# Recognizing a Proline-Rich Loop on THEM4

An extended protein loop is an awkward thing to grip. It has no deep pocket, its backbone is already well served by water, and holding it still costs entropy. The site considered here, on the acyl-coenzyme A thioesterase THEM4 from Pseudomonadota, consists largely of such a loop, rich in proline and lying beside a short helix. The binder is a helical miniprotein of 64 residues.

Target sequence: MNDALPSKPPILPRAPGGEVILCAECIRRGGCRLGITKEGIIGEHRTETLLMCPKDHEGGAGVAHGGWTASVIDEALGHLPLLCGQMTVTAKLSVEFVRPVPIERPLKLVAWRERVERNRWINAGELTLVSTGVVLARAHGEFAMRDQTRHFEKFREWIAAEENGG

Starting binder: MYEHYAKQLEEYLIENAKGDKEMIKVAKEIAKEFLEELKKEPELLLFLWNKKIDKFFEILRKHR

Here is the predicted structure of the unmutated complex.
Amino acid sequence: MNDALPSKPPILPRAPGGEVILCAECIRRGGCRLGITKEGIIGEHRTETLLMCPKDHEGGAGVAHGGWTASVIDEALGHLPLLCGQMTVTAKLSVEFVRPVPIERPLKLVAWRERVERNRWINAGELTLVSTGVVLARAHGEFAMRDQTRHFEKFREWIAAEENGG
Amino acid sequence: MYEHYAKQLEEYLIENAKGDKEMIKVAKEIAKEFLEELKKEPELLLFLWNKKIDKFFEILRKHR
Repeated sequence: MNDALPSKPPILPRAPGGEVILCAECIRRGGCRLGITKEGIIGEHRTETLLMCPKDHEGGAGVAHGGWTASVIDEALGHLPLLCGQMTVTAKLSVEFVRPVPIERPLKLVAWRERVERNRWINAGELTLVSTGVVLARAHGEFAMRDQTRHFEKFREWIAAEENGG
Repeated sequence: MYEHYAKQLEEYLIENAKGDKEMIKVAKEIAKEFLEELKKEPELLLFLWNKKIDKFFEILRKHR
């Protein structure tokens, strides 16, 4: 007997480690240019991402550039709605840098949804050093719901108009 | 990685063909189209993925 089942996430293309990779350069390279190697759902509206900061994202003296830290946090918090079936774009991102983030060391990034406000997912995350569990960074972000079918085309239209019409 | 995504799509569609030989051929054709289009515009991965799945199921619905 077939009963109605709860909604489940729509099927997405996933790289071998389960990670979402949408960047053309990453697809050509066969991996995430930001160093993400594994990504998966670990609970209701909760994900875990495994990564290392690549050498070329060093900010100085073996420490990751703060922009790299913000970039991978943006990826993880933004992938969470997508893995749950909702396309979003980043509206706000706030990062607290708690300790220096080392390059080329195993890191873990846990992301979760705290709530939904109107058309925004309010997501949070923590970046930790795998070897010790110490928190390196904390973050919150707002991710505005969007229609997947038009997002990229709206960007192409906007940038072409901006550059041609001043 | 292109071939990995195309194989992933093909396997998913073949599972949904449920052993129907004609629909298995359709699944393989659609995965091949997906691969060729993805190589041209990799940034459209998610759009192409969903479009090809929709195409398959529309064909399947009419096939019955």

All structures and binding outcomes described here are computed, not measured. Each variant edits the incumbent, the best binder so far, and is compared with it.

## The turn beside the target helix

The first variant combines Pro42Trp and Leu45Val. Binder Pro42, in the turn before helix 3, rests on target Ala24 and Ile27, while binder Leu45, in helix 3, bridges target Pro13 and Ile27. Against the starting design, the prediction is far worse. No reliable bound arrangement emerges, so there are no new contacts to inspect. An indole may be too bulky for the turn, or valine too short for the bridge. Neither edit is kept.

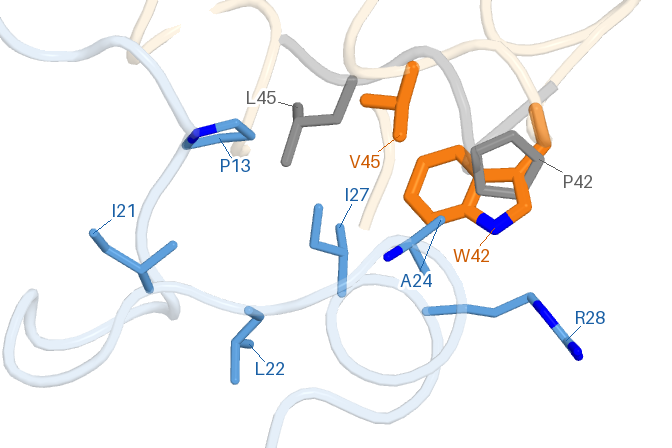
Pro42Trp and Leu45Val near target Pro13, Ala24 and Ile27, with old side chains in gray, new ones in orange and target residues in blue. Only one of the repeated predictions is pictured each time, with dashes for its possible hydrogen bonds; the text counts only contacts that most of the models share.

## Along the proline-rich loop

Binder Tyr5, in helix 1, lies against target Pro13, Arg14 and Ile27, whereas Phe57 in helix 3 and the terminal Arg64 have no lasting partners. Introduce Tyr5Phe, Phe57Trp and Arg64Trp, and the result is an improvement in predicted binding. All three edits are carried forward.

Phe5 keeps the contacts of the tyrosine. Trp57 now covers target Leu5 through Lys8, and Trp64 rests on target Leu5 and Pro6 while hydrogen-bonding to the backbone of target Asp3. Binder Tyr12 also gains a hydrogen bond to the backbone of target Pro9. The indoles probably help by extending the interface, since each offers an exposed loop both a broad face and an NH donor.

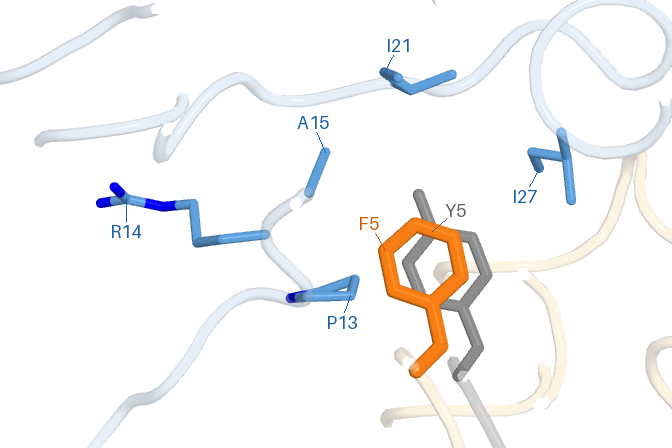
Tyr5Phe beside target Pro13, Arg14, Ala15 and Ile27.

Next come Trp49Phe and Ile59Glu, both in helix 3. Trp49 covers target Ile11, Leu12 and Pro13 and hydrogen-bonds to the Ile11 backbone; Ile59 has no regular contact. Modelled binding improves, and this variant becomes the incumbent. Phe49 retains only the packing against target Ile11 and Pro13, and Glu59 stays out of the interface. Binder Phe5 gains target Ala15, while binder Leu46 loses target Gln148. These contacts do not readily explain the gain.

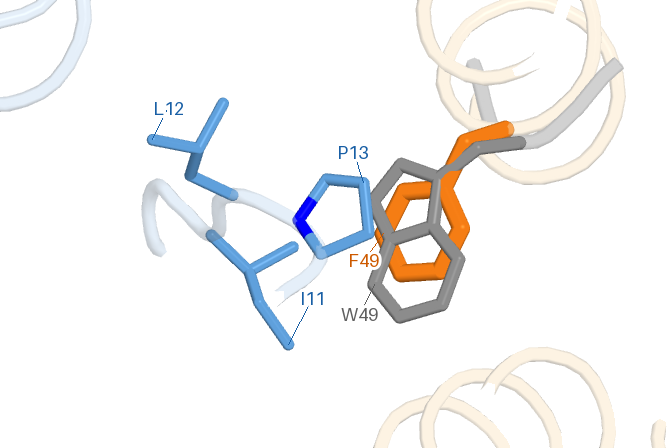
Trp49Phe beside target Ile11, Leu12 and Pro13.

The pair under evaluation is now Asn16Gln and Leu38Phe. Asn16, in helix 1, meets target Pro9, and Leu38, in helix 2, has no settled partner. The resulting binder is predicted to be tighter than the incumbent and replaces it. Gln16 stays on target Pro9, while Phe38 reaches target Ile27, which gains binder Met1 and loses binder Phe5. The longer reach of the ring may improve the nonpolar enclosure of that isoleucine, although the glutamine could also contribute.

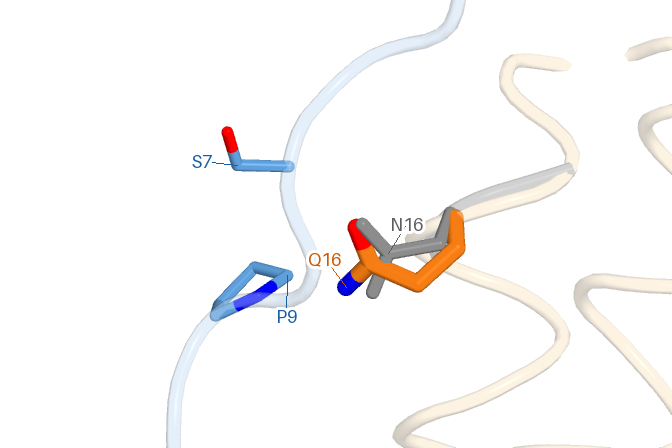
Asn16Gln near target Ser7 and Pro9.

## The two ends of helix 3

Pro42Trp returns, this time with Asn50Leu. Pro42 sits on target Ala24 and Ile27, and Asn50, in helix 3, only grazes target Ile11 and Gln148. The computed verdict against the incumbent: far worse. The binder cannot be placed with confidence. Suspicion falls on the edit shared with the first variant, since proline both restricts a turn and occupies little space.

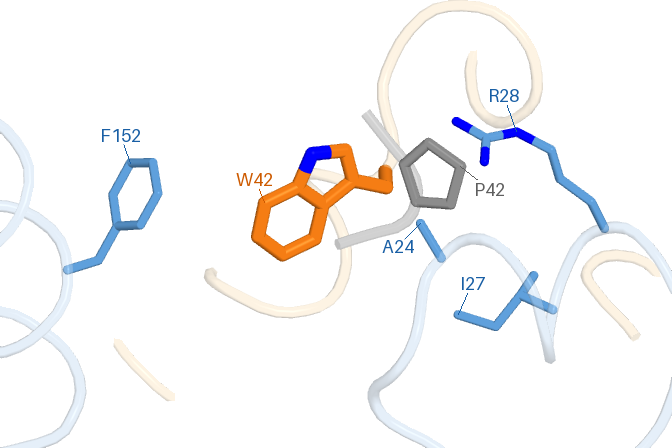
Pro42Trp, laid onto the earlier design's pose, near target Ala24, Ile27, Arg28 and Phe152.

In the incumbent, Trp57 spans target Leu5, Ser7, Lys8 and Pro9 and hydrogen-bonds to the backbone of target Pro6. Trp64 covers target Asp3 through Pro6 and bonds to the Asp3 backbone. Revert them with Trp57Phe and Trp64Arg, and predicted binding declines steeply. Phe57 reaches only target Lys8, Arg64 finds no stable partner, and binder Leu60 loses target Leu5. This comparison isolates the tryptophans as a pair, though it cannot divide the credit between them. Both stay.

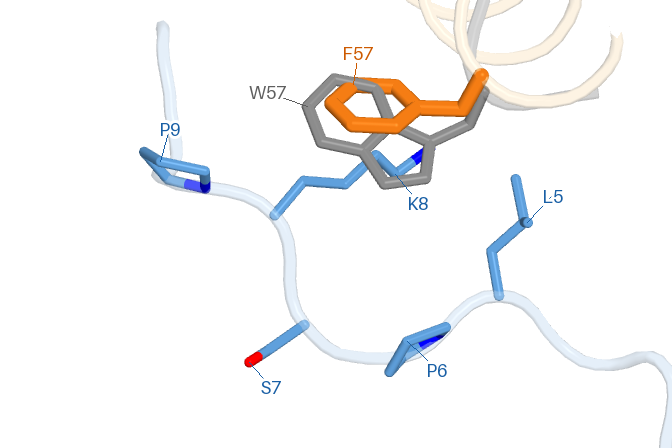
Trp57Phe beside target Leu5, Pro6, Ser7, Lys8 and Pro9.

## Around target Pro13 and Ile27

Gln8Thr and Phe49Leu alter two neighbours of target Pro13. Gln8, in helix 1, also hydrogen-bonds to the backbone of target Arg14, and Phe49 also contacts target Ile11. Binding deteriorates sharply in the prediction, and the edits are dropped. Thr8 loses the hydrogen bond and merely brushes target Ile11, while Leu49 keeps only target Pro13. Both replacements appear too short to do the work of their predecessors.

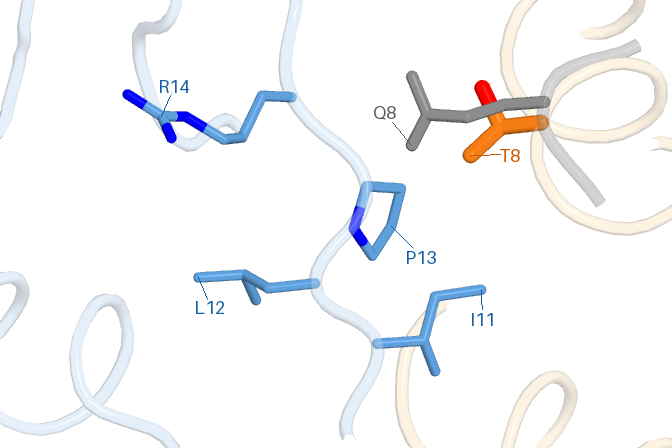
Gln8Thr beside target Ile11, Leu12, Pro13 and Arg14.

Under test next are Phe38Trp, Glu43Arg and Asn50Met. Phe38 leans on target Ile27; Glu43, in the turn, skims target Leu22 and Ala24; and Asn50 lightly meets target Ile11 and Gln148. This binder is expected to be far looser than the incumbent. It yields no trustworthy complex. All three side chains grow, so crowding is plausible, but no single cause can be identified.

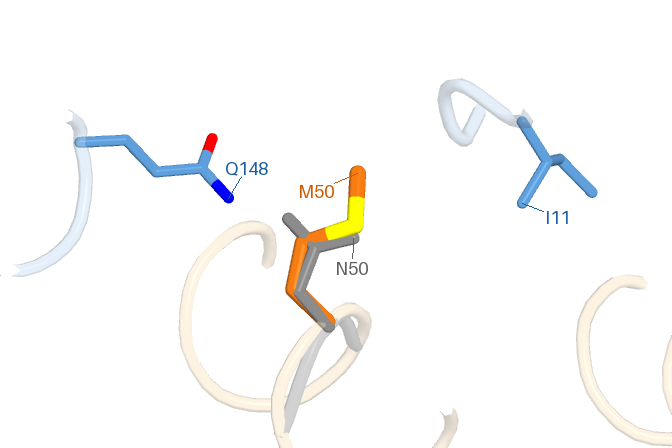
Asn50Met, laid onto the earlier design's pose, near target Ile11 and Gln148.

## The target's N-terminal segment

Another variant makes Phe49Tyr, Ile53Val and Trp64Glu. Phe49 lies on target Ile11 and Pro13, Ile53 in helix 3 is just within reach of target Lys8 and Ile11, and Trp64 holds target Asp3 through Pro6. Relative to the incumbent, the forecast is far worse. Tyr49 preserves its contacts and Val53 settles on target Ile11, but Glu64 disengages, and binder Tyr12 and Gln16 lose target Pro9. Loss of the indole is a likely cause, and a carboxylate would be a poor neighbour for target Asp3.

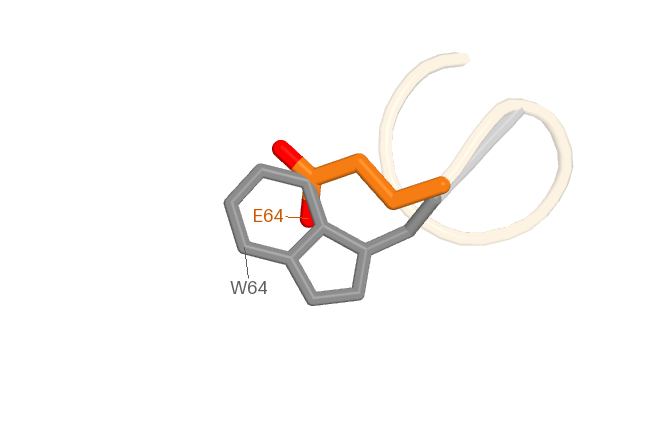
Trp64Glu, with the old binder laid onto the new pose and no target residue near enough to draw.

On helix 3, binder Asp54 forms a salt bridge with target Lys8, and binder Arg61 joins Trp64 against target Leu5. Apply Asp54Glu, Arg61Tyr and Trp64Pro, and what follows is a large fall in modelled binding. None of the new residues keeps a steady contact, and packing on target Pro9 again recedes. The missing tryptophan may account for much of this, but the salt bridge also vanishes even though its charge is conserved. The incumbent stands.

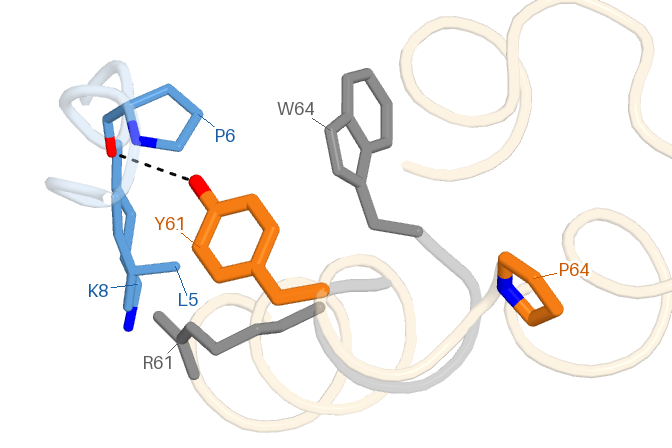
Trp64Pro and Arg61Tyr near target Leu5, Pro6 and Lys8, with the old binder laid onto the new pose.

## Helix 1 and the middle of the loop

Phe5Leu and Glu43Asp shrink a residue that covers target Pro13, Arg14 and Ala15, and another that skirts target Leu22 and Ala24. After these edits, computed binding deteriorates greatly. Leu5 of the binder retains only target Pro13, Asp43 remains marginal, and binder Pro42 loses target Ile27. Binder Met1 and Leu45 find new contacts, which do not compensate. A flat ring probably covers this stretch better than a branched chain.

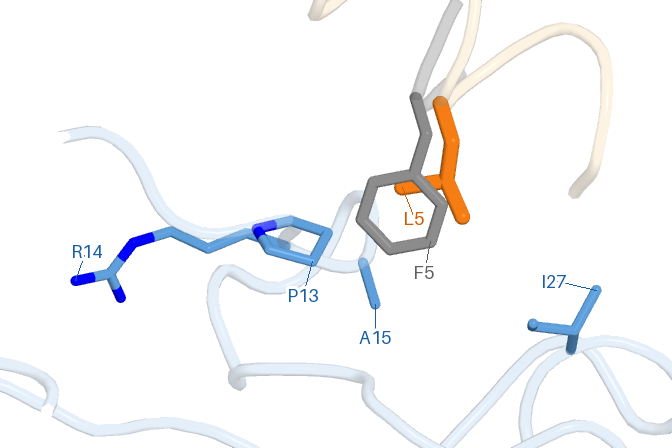
Phe5Leu beside target Pro13, Arg14, Ala15 and Ile27.

The edits examined next are His4Lys and Leu60His. His4, in helix 1, hydrogen-bonds to the backbone of target Arg14 and rests on target Ala15 and Pro16; Leu60, in helix 3, meets target Leu5. The variant is a far weaker predicted binder than the incumbent. Lys4 only grazes target Pro16, His60 loses contact, and binder Tyr12 releases target Pro9. A flexible lysine may fail to reproduce the ring's combination of packing and directed bonding, and histidine may be too polar to replace leucine.

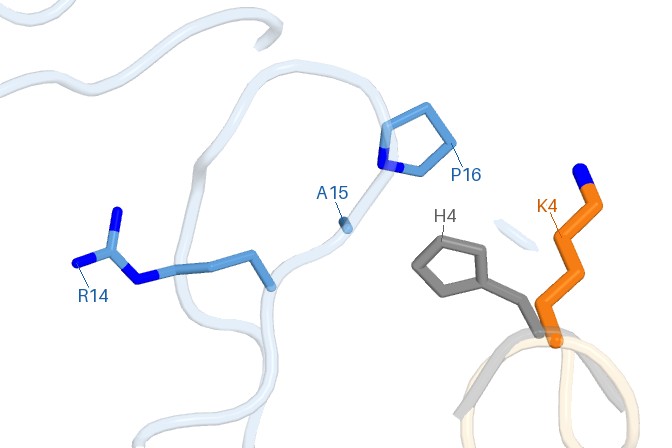
His4Lys beside target Arg14, Ala15 and Pro16.

Phe47Met and Asn50Tyr both fall in helix 3, where Phe47 scarcely reaches target Thr149 and Asn50 brushes target Ile11 and Gln148. The prediction against the incumbent: better, so both edits are kept. Met47 has no persistent contact, but Tyr50 fits against target Ile11 and Gln148 and hydrogen-bonds to the Ile11 backbone. Tyrosine seems to turn a marginal position into a working one, though removing Phe47 may also help.

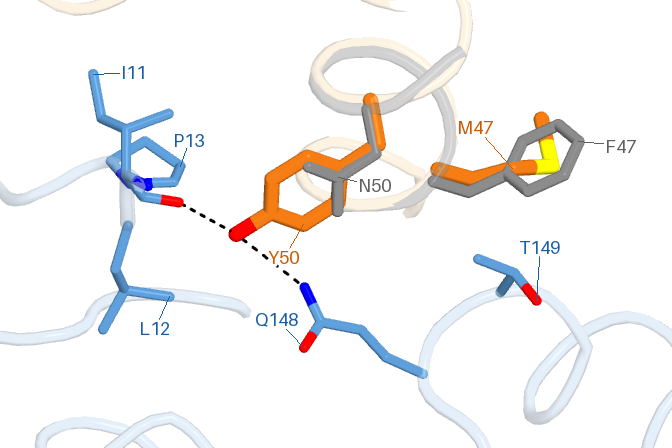
Asn50Tyr and Phe47Met near target Ile11, Pro13, Gln148 and Thr149.

## From target Pro9 to the short helix

Binder Met1 nestles among target Ile21, Ile27 and Gly30. Tyr12, in helix 1, lies on target Pro9 and Ile11 and bonds to the Pro9 backbone, and Phe49 covers target Ile11 and Pro13. Introduce Met1Arg, Tyr12Phe and Phe49Met, and expected binding drops far below the incumbent's. No dependable placement is found. A charge in a nonpolar niche, a missing hydroxyl and a lost ring are all possible causes.

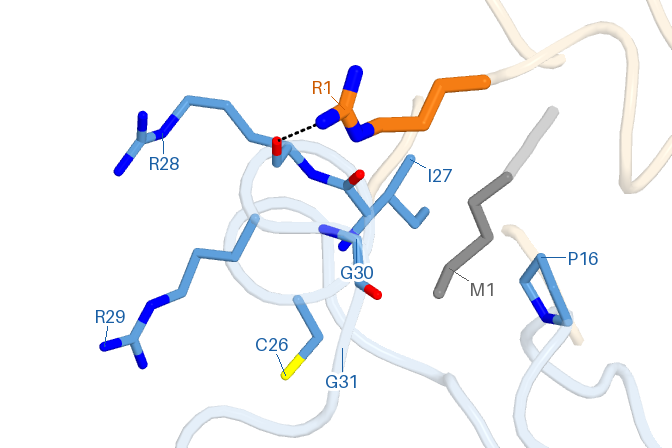
Met1Arg near target Pro16, Ile27, Arg28 and Gly30.

Gln8Tyr, Pro42Tyr and Phe49Val come together. Gln8 engages target Pro13 and the Arg14 backbone, Pro42 now touches target Ala24, Ile27 and Arg28, and Phe49 spans target Ile11 and Pro13. Predicted binding worsens severely, and the bound geometry is uncertain. The result agrees with earlier losses at these positions, without showing which edit matters most.

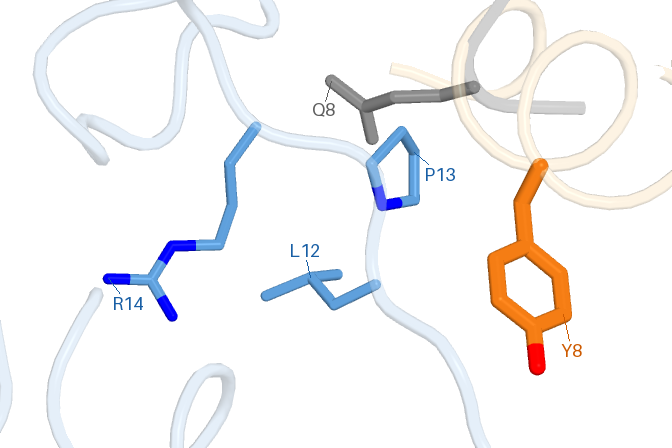
Gln8Tyr, laid onto the earlier design's pose, beside target Leu12, Pro13 and Arg14.

The next combination is Tyr12Phe, Pro42Ile and Trp64Ile. The old residues respectively hold target Pro9 and Ile11, the short target helix, and target Asp3 through Pro6. The resulting binder is modelled as far looser than the incumbent, with no convincing position on the target. All three replacements are hydrophobic, which suggests that nonpolar surface alone cannot substitute for shape and hydrogen bonding.

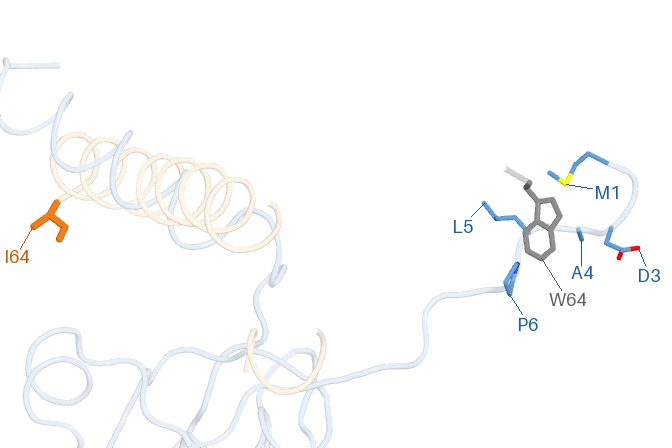
Trp64Ile, laid onto the earlier design's pose, near target Asp3, Ala4, Leu5 and Pro6.

Tyr12Phe is then paired with Ile53Met. Tyr12 contacts target Pro9 and Ile11, bonding to the former's backbone, and Ile53 rests on target Lys8. Compared with the incumbent, the computed result is far worse. Phe12 keeps the packing but loses the hydrogen bond. Met53 adds target Ile11, while binder Tyr50 ceases to pack against it. The hydroxyl probably matters, as every variant lacking it fares badly, but methionine may also be displacing a useful neighbour.

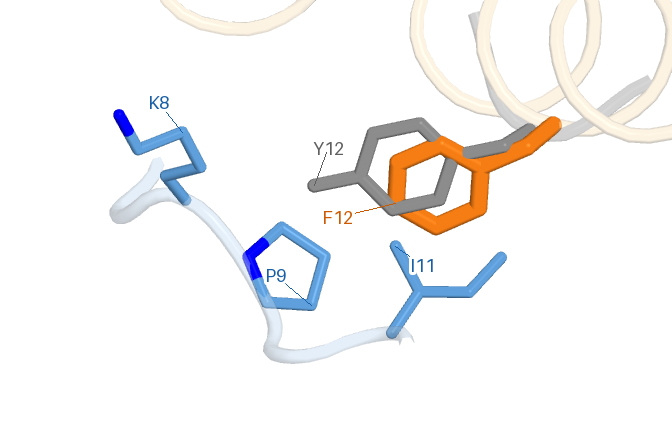
Tyr12Phe beside target Lys8, Pro9 and Ile11.

Binder Phe5 covers target Pro13 through Ala15, and binder Gln8 meets target Pro13 and the Arg14 backbone. Make the edits Phe5Tyr and Gln8Glu, and predicted binding declines, though less steeply than in the other losses. Tyr5 trades target Ala15 for Ile27 and hydrogen-bonds to the backbone of target Ile21. Glu8 keeps its backbone bond, while binder Tyr2 and Pro42 lose target Arg28. The cost of stripping water from a hydroxyl and a carboxylate may outweigh the added bond. Neither edit is kept.

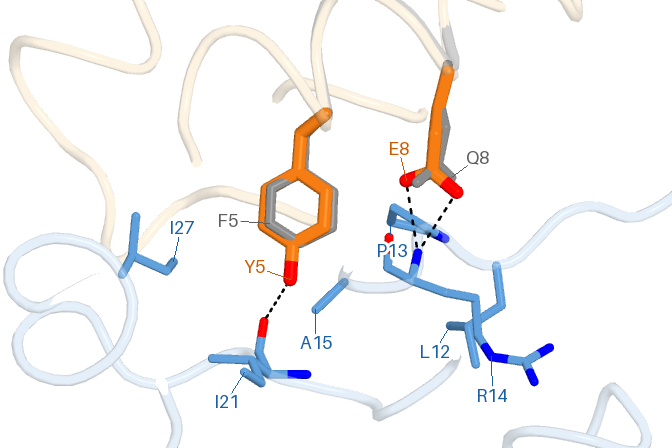
Phe5Tyr and Gln8Glu near target Pro13, Arg14, Ile21 and Ile27.

## The interface as a whole

The best design carries Tyr5Phe, Asn16Gln, Leu38Phe, Phe47Met, Trp49Phe, Asn50Tyr, Phe57Trp, Ile59Glu and Arg64Trp. It is predicted to bind far better than the start, with a confidently modelled interface.

Final binder: MYEHFAKQLEEYLIEQAKGDKEMIKVAKEIAKEFLEEFKKEPELLLMLFYKKIDKFWEELRKHW

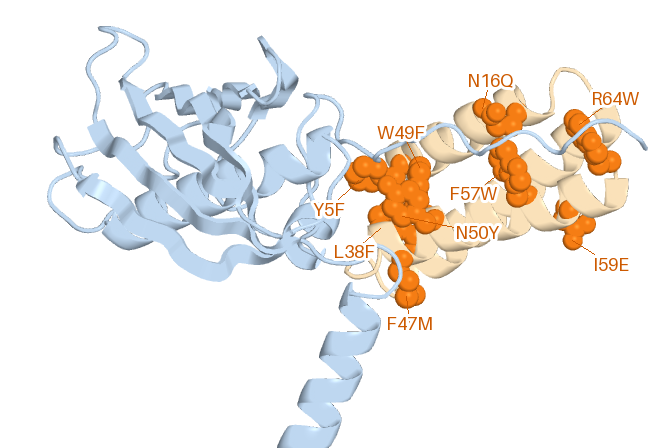
The final complex, with the target in pale blue, the binder in pale orange and side chains that differ from the start as orange spheres.

The predictions favor a binder that lays rings along the target loop and hydrogen-bonds to its exposed backbone. The clearest evidence supports tryptophans at binder positions 57 and 64, which together cover the target's N-terminal segment. Binder Leu60 and Arg61 accompany them at target Leu5, and binder Asp54 pairs with target Lys8.

The other preferences are inferred from combined edits. On the binder, they are His4, Gln8, Tyr12 and Tyr50 for packing joined to backbone hydrogen bonds, and phenylalanines at 5 and 49 around target Pro13. Around target Ile27, the models favor a compact proline at binder position 42 and nonpolar side chains at 1 and 38. They disfavor bulky replacements in the turn, smaller or charged substitutes for the interface rings, and edits that keep a side chain's packing but give up the Tyr12 hydroxyl.